# A nanobody on the helices of an Mth938-like protein

The starting design is a 116-residue nanobody set against two helical stretches of a bacterial Mth938-like domain-containing protein. Its CDR1 and CDR3 gather around the target's V60 and Y63, with CDR3 reaching on to W49 and W50 in a nearby loop. CDR2 and some framework residues face the target's H92, D95 and Q96.

Target: MRPGPETGPAACYGGLMHIDSYEFGHIVIDGKSYRQDLLIWPGRILSDWWRAEGHLLQIVDVYEALAANPQVLVVGMGQPGRMQVDPALAAHLKDQGVELIALPTREACQFINRLEGKRRLAAALHLTC

Starting nanobody: QVQLQESGGGLVQPGGSLRLSCAASGDISRYKIMGWYRQSPGKQRELVATIYDNGRTSHVYSVKGRFTISRENAKNAWYLQMNSLKPEDTGVYYCHAILTRRSHSWGQGTQVTVSS

All structures and binding outcomes here are computed predictions, not measurements. Numbering runs sequentially along each chain, without an antibody scheme. Every edit is to the nanobody, and each round is built on and compared with the best design so far.

## CDR1 at the target's Y63

Round 1 makes K32V, replacing a lysine that rests against the target's Y63. The edit is predicted to boost binding greatly and is carried forward. Valine keeps that contact, while the binder's I33 gains the target's L66 and its R101 loses the target's W49. A compact, nonpolar side chain probably suits the aromatic ring better than a long, charged one.

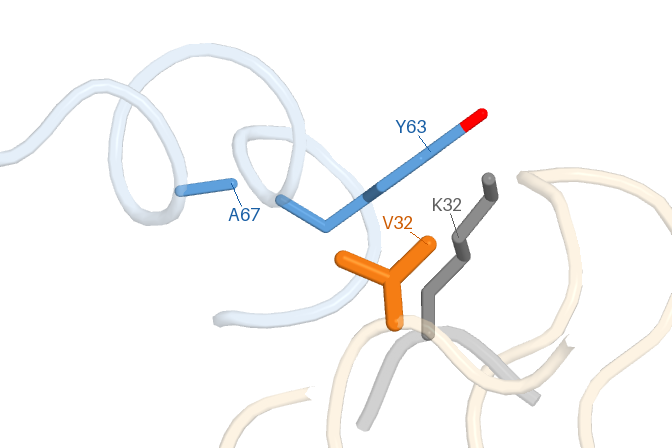
K32V beside the target's Y63 and A67, with the old side chain gray, the new one orange and target residues blue. Dashes in these pictures mark polar contacts in a single prediction; a bond that most other predictions lack is treated as absent in the text.

## CDR2 and its neighbors across both helices

Round 2 tries S58N, where the serine only grazes the target's H92, D95 and Q96. Affinity is expected to drop sharply, and serine stays. The complex has no reliable predicted arrangement, so there are no new contacts to explain the loss.

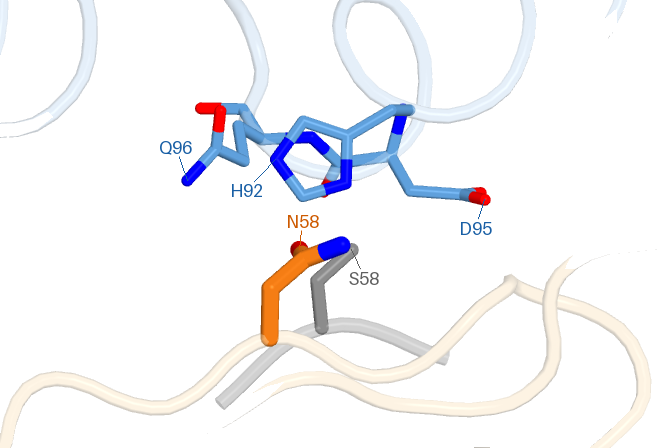
S58N with the target's H92, D95 and Q96.

Round 3 combines T50V/L99Y. The binder's T50 lies against the target's H92, and L99 in CDR3 brushes Y63. The pair is predicted to diminish binding severely and is dropped. No dependable pose emerges, and either the lost hydroxyl or the added ring could be responsible.

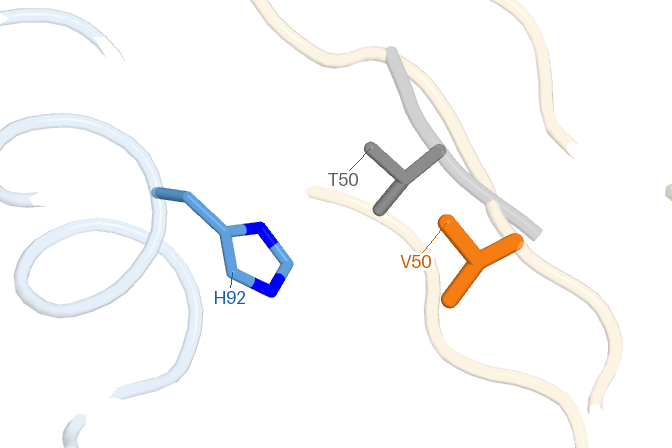
T50V next to the target's H92.

In round 4, R56H replaces an arginine that hydrogen-bonds to the backbone of the target's L66 and leans on N69. A large reduction in affinity is expected, so arginine remains. The docking becomes uncertain, plausibly because histidine is too short to reach the same partners.

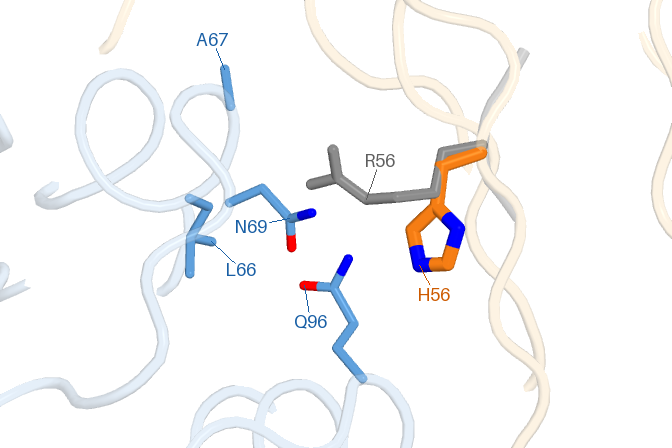
R56H laid onto the earlier design's pose, near the target's L66, A67, N69 and Q96.

Round 5 brings V32H/S58A, changing the valine on the target's Y63 and the serine that skims H92, D95 and Q96. Predicted binding falls steeply, and neither edit is kept. Without a trustworthy pose, a more polar residue at 32 and a missing hydroxyl at 58 are both possible causes.

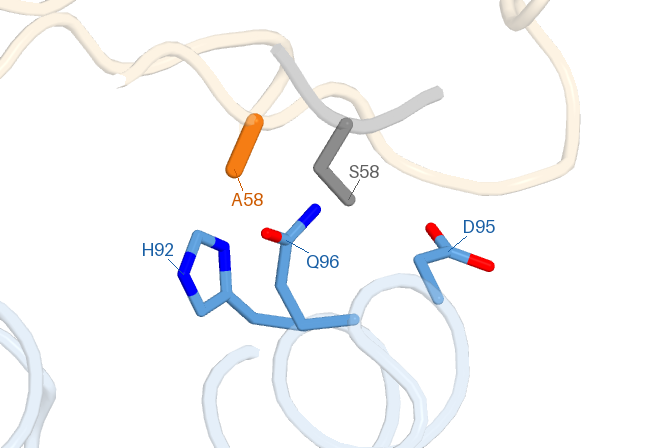
S58A facing the target's H92, D95 and Q96.

Round 6 pairs Y52Q/R101Y. The binder's Y52 touches the target's L66, A67, H92 and Q96, hydrogen-bonding to the last two. R101 in CDR3 forms a salt bridge with the target's E64, bonds to the backbone of D61, and meets Y63 through packing and its own backbone. Together the edits are expected to reduce affinity greatly, and both are discarded. The nanobody has no clear placement, perhaps from losing the ring between the helices, the charge pair, or both.

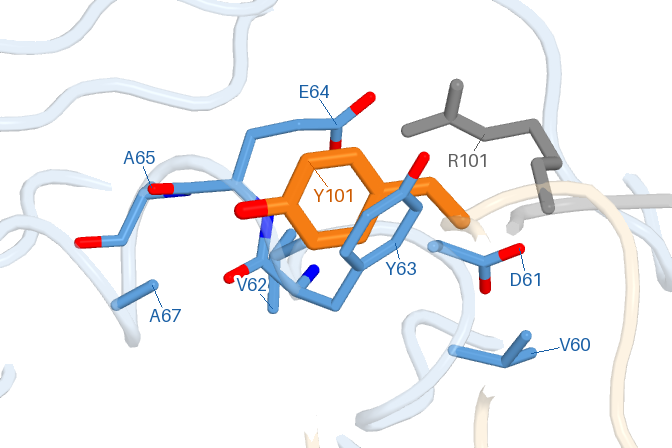
R101Y laid onto the earlier design's pose, along the target's V60 to A65 and A67.

Round 7 tests Y52M/D53S, changing the same tyrosine and an aspartate with no lasting target contact. This is predicted to diminish binding heavily and is set aside. The pose is again unresolved. Flexible methionine may be a poor substitute for a flat ring, though the aspartate could also help shape CDR2.

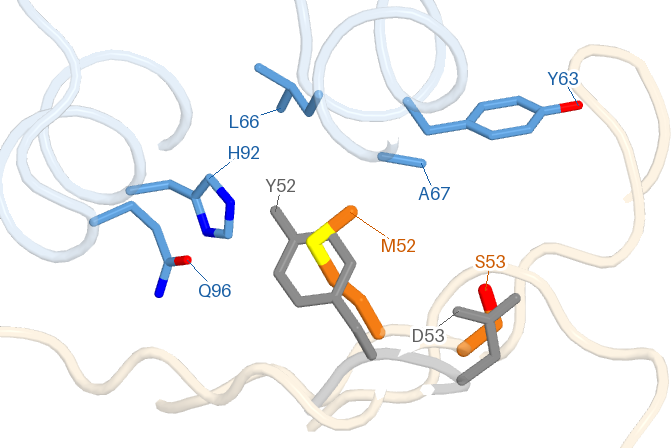
Y52M/D53S near the target's Y63, L66, A67, H92 and Q96.

## Around the target's I59, V60 and Y63

Round 8 makes R56G/I98L. R56 reaches the target's L66 backbone and N69, while I98 in CDR3 sits on the hydrophobic patch of I59, V60 and Y63. Expected affinity is far lower, and the pair is dropped. No convincing complex is modelled, and this round alone cannot separate the edits.

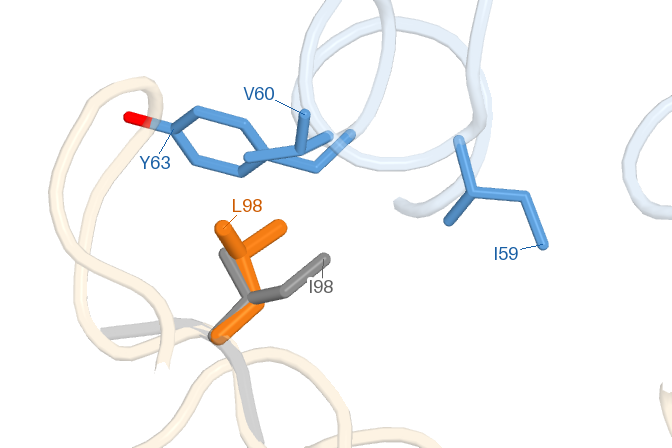
I98L laid onto the earlier design's pose, over the target's I59, V60 and Y63.

Round 9 applies I98L alone to the isoleucine on that patch. It too is predicted to diminish binding sharply, so isoleucine stays. The pose is unreliable even with R56 intact, making this edit enough to account for round 8. Leucine has the same size but branches farther from the backbone, which suggests that shape matters here.

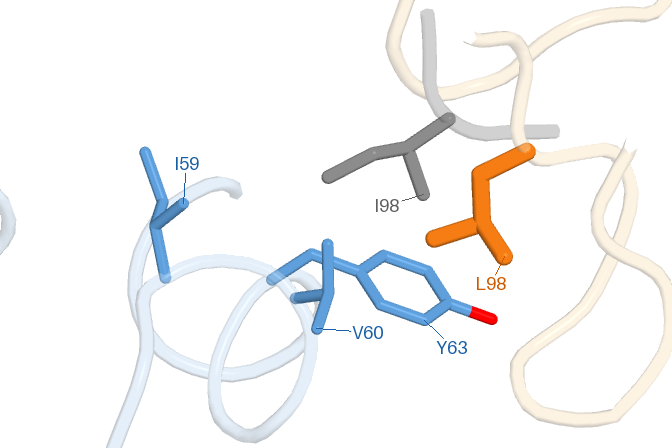
I98L against the target's I59, V60 and Y63.

## The span from L66 to Q96

Round 10 introduces Y52W/S103N. The tyrosine spans the target's L66, A67, H92 and Q96, while S103 in CDR3 has no consistent partner. The pair is expected to enhance affinity and joins K32V in the best design so far.

Tryptophan gives up the tyrosine's hydrogen bonds and its contact with Q96, but reaches Y63 while keeping L66, A67 and H92. The binder's R56 now hydrogen-bonds to N69 instead of packing on it, I33 leaves L66, and T50 leaves H92. Since N103 still has no steady contact, the broader ring is the likelier contributor, though it is not tested alone.

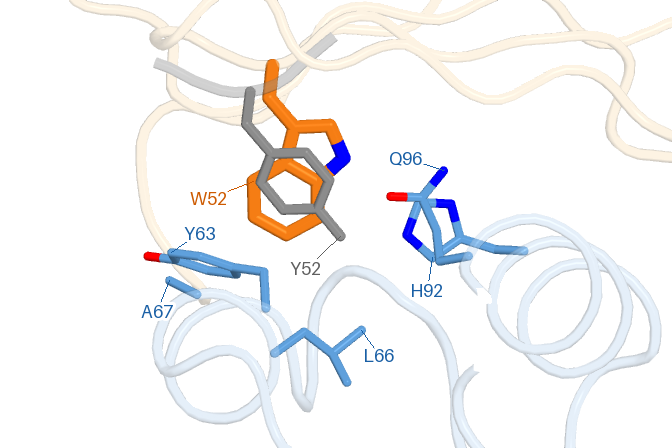
Y52W among the target's Y63, L66, A67, H92 and Q96.

Round 11 tries V32Y/R56T. The valine touches the target's Y63, and the arginine now bonds to N69 and Q96 and lies against the latter. A steep loss of binding is predicted, and both edits are rejected. No pose can be trusted. Threonine's short reach would echo round 4, but tyrosine may also crowd position 32.

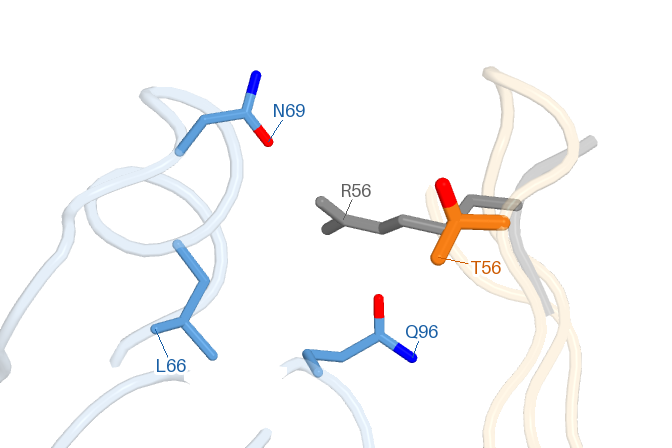
R56T near the target's L66, N69 and Q96.

## CDR3 from the target's W50 to Y63

Round 12 makes T100K/R102V. T100 lightly touches the target's V60 and Y63, and R102 rests on its W50. Affinity is expected to stay about the same, and the edits are not adopted.

Lysine remains peripheral, while valine touches the target's W50, R51 and A52. Elsewhere, the binder's W52 loses L66, T57 loses a backbone hydrogen bond to Q96, and R101 stops packing against Y63. The gains and losses may cancel, and a positive charge at 102 seems dispensable in this pairing.

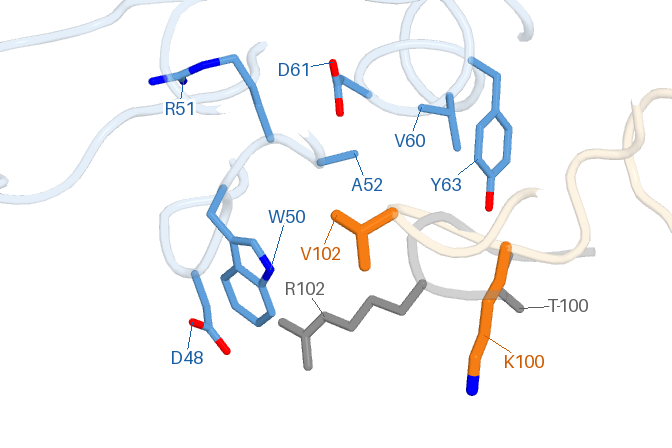
T100K/R102V with the target's D48, W50, R51, A52, V60, D61 and Y63.

Round 13 combines I98Y/T100N. I98 presses on the target's V60 and Y63, which T100 only brushes. The change is predicted to diminish binding strongly and goes no further. There is no credible pose to inspect, but a poorly fitting tyrosine would agree with the sensitivity of position 98 in round 9.

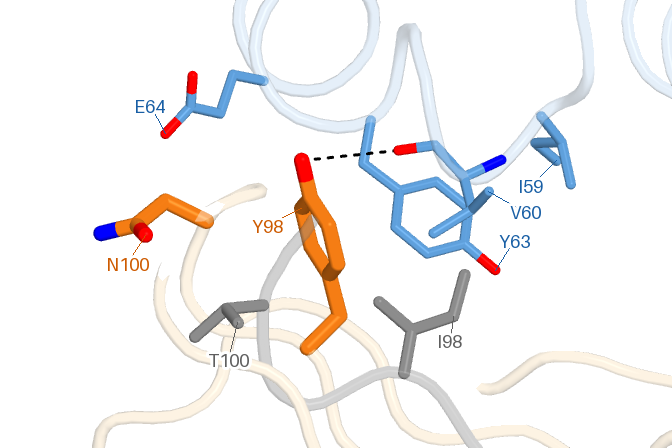
I98Y/T100N beside the target's I59, V60, Y63 and E64.

## Facing the target's H92 and D95

Round 14 makes I33L/S58N. I33 in CDR1 grazes the target's I59 and Y63, and S58 now hydrogen-bonds to H92 and D95. These edits are predicted to boost binding and are carried forward.

Leucine only skims the target's I59. Asparagine lies against H92 and D95 and keeps the bond to D95. The binder's T50 returns to H92, adding a hydrogen bond, while T57 loses its backbone bond to Q96. S58N alone fared very poorly in round 2, so its effect apparently depends on the surroundings, which now include L33, W52 and N103.

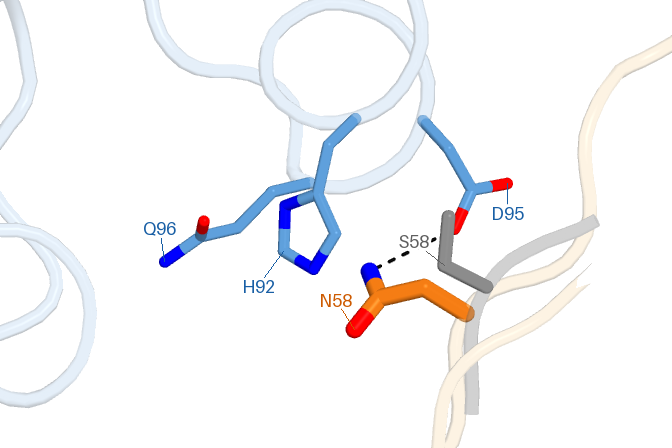
S58N alongside the target's H92, D95 and Q96.

Round 15 applies W52Y/N58S, restoring two starting residues. The tryptophan covers the target's Y63, L66, A67 and H92, and the asparagine sits on H92 and D95. The reversal is expected to reduce affinity greatly and is not kept.

This variant does have a defined pose. Tyrosine hydrogen-bonds to the target's H92 but loses Y63, and serine keeps the D95 bond while its packing shifts to Q96. The binder's R56 gains hydrogen bonds to the L66 backbone and Q96 and packs against N69, while R101 loses W49. The extra hydrogen bonds apparently cannot replace the packing of the larger side chains, though the two edits' shares are unknown.

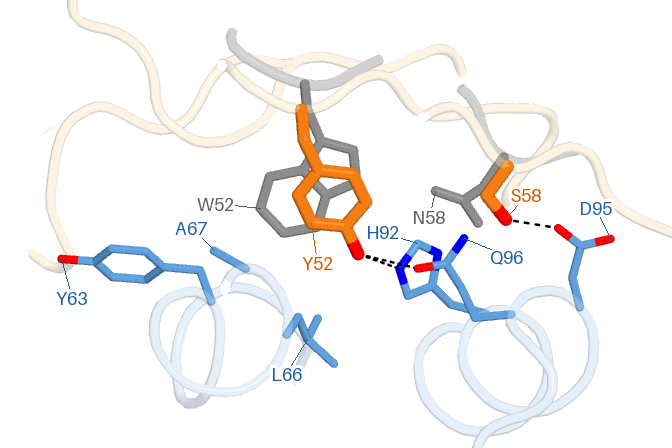
W52Y/N58S with the target's Y63, L66, A67, H92, D95 and Q96.

## The whole interface

The best design overall comes from round 14 and carries K32V/I33L/Y52W/S58N/S103N. Its interface is modelled with confidence, and it is predicted to bind far better than the start.

Final nanobody: QVQLQESGGGLVQPGGSLRLSCAASGDISRYVLMGWYRQSPGKQRELVATIWDNGRTNHVYSVKGRFTISRENAKNAWYLQMNSLKPEDTGVYYCHAILTRRNHSWGQGTQVTVSS

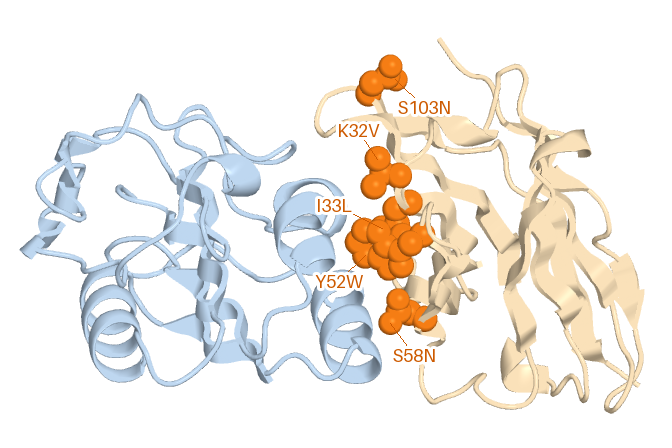
The final complex, target pale blue and binder pale orange, with side chains that differ from the start as orange spheres.

Around the target's V60 and Y63, the predictions favor closely fitted hydrophobic side chains: a small valine at binder position 32 and isoleucine at 98, with H104 also on V60. At 52 they favor a broad aromatic ring joining Y63, L66 and A67 to H92.

On the target's other helix, the favored design is more polar. The binder's T50 hydrogen-bonds to H92, while N58, the H59 backbone and a K64 salt bridge engage D95. Framework L47 adds packing on the target's I59, A88 and H92. In CDR3, R101 pairs with the target's E64, whereas positions 100 and 102 appear more tolerant.

The clearest edits to avoid are leucine at 98 and histidine at 56, each predicted to be very costly alone. Every variant that shortens R56, puts a ring at 32 or removes the ring at 52 also fares badly, though mostly alongside other edits. Asparagine at 58 is favored only in the company of L33, W52 and N103, so it should not be assumed to transfer by itself.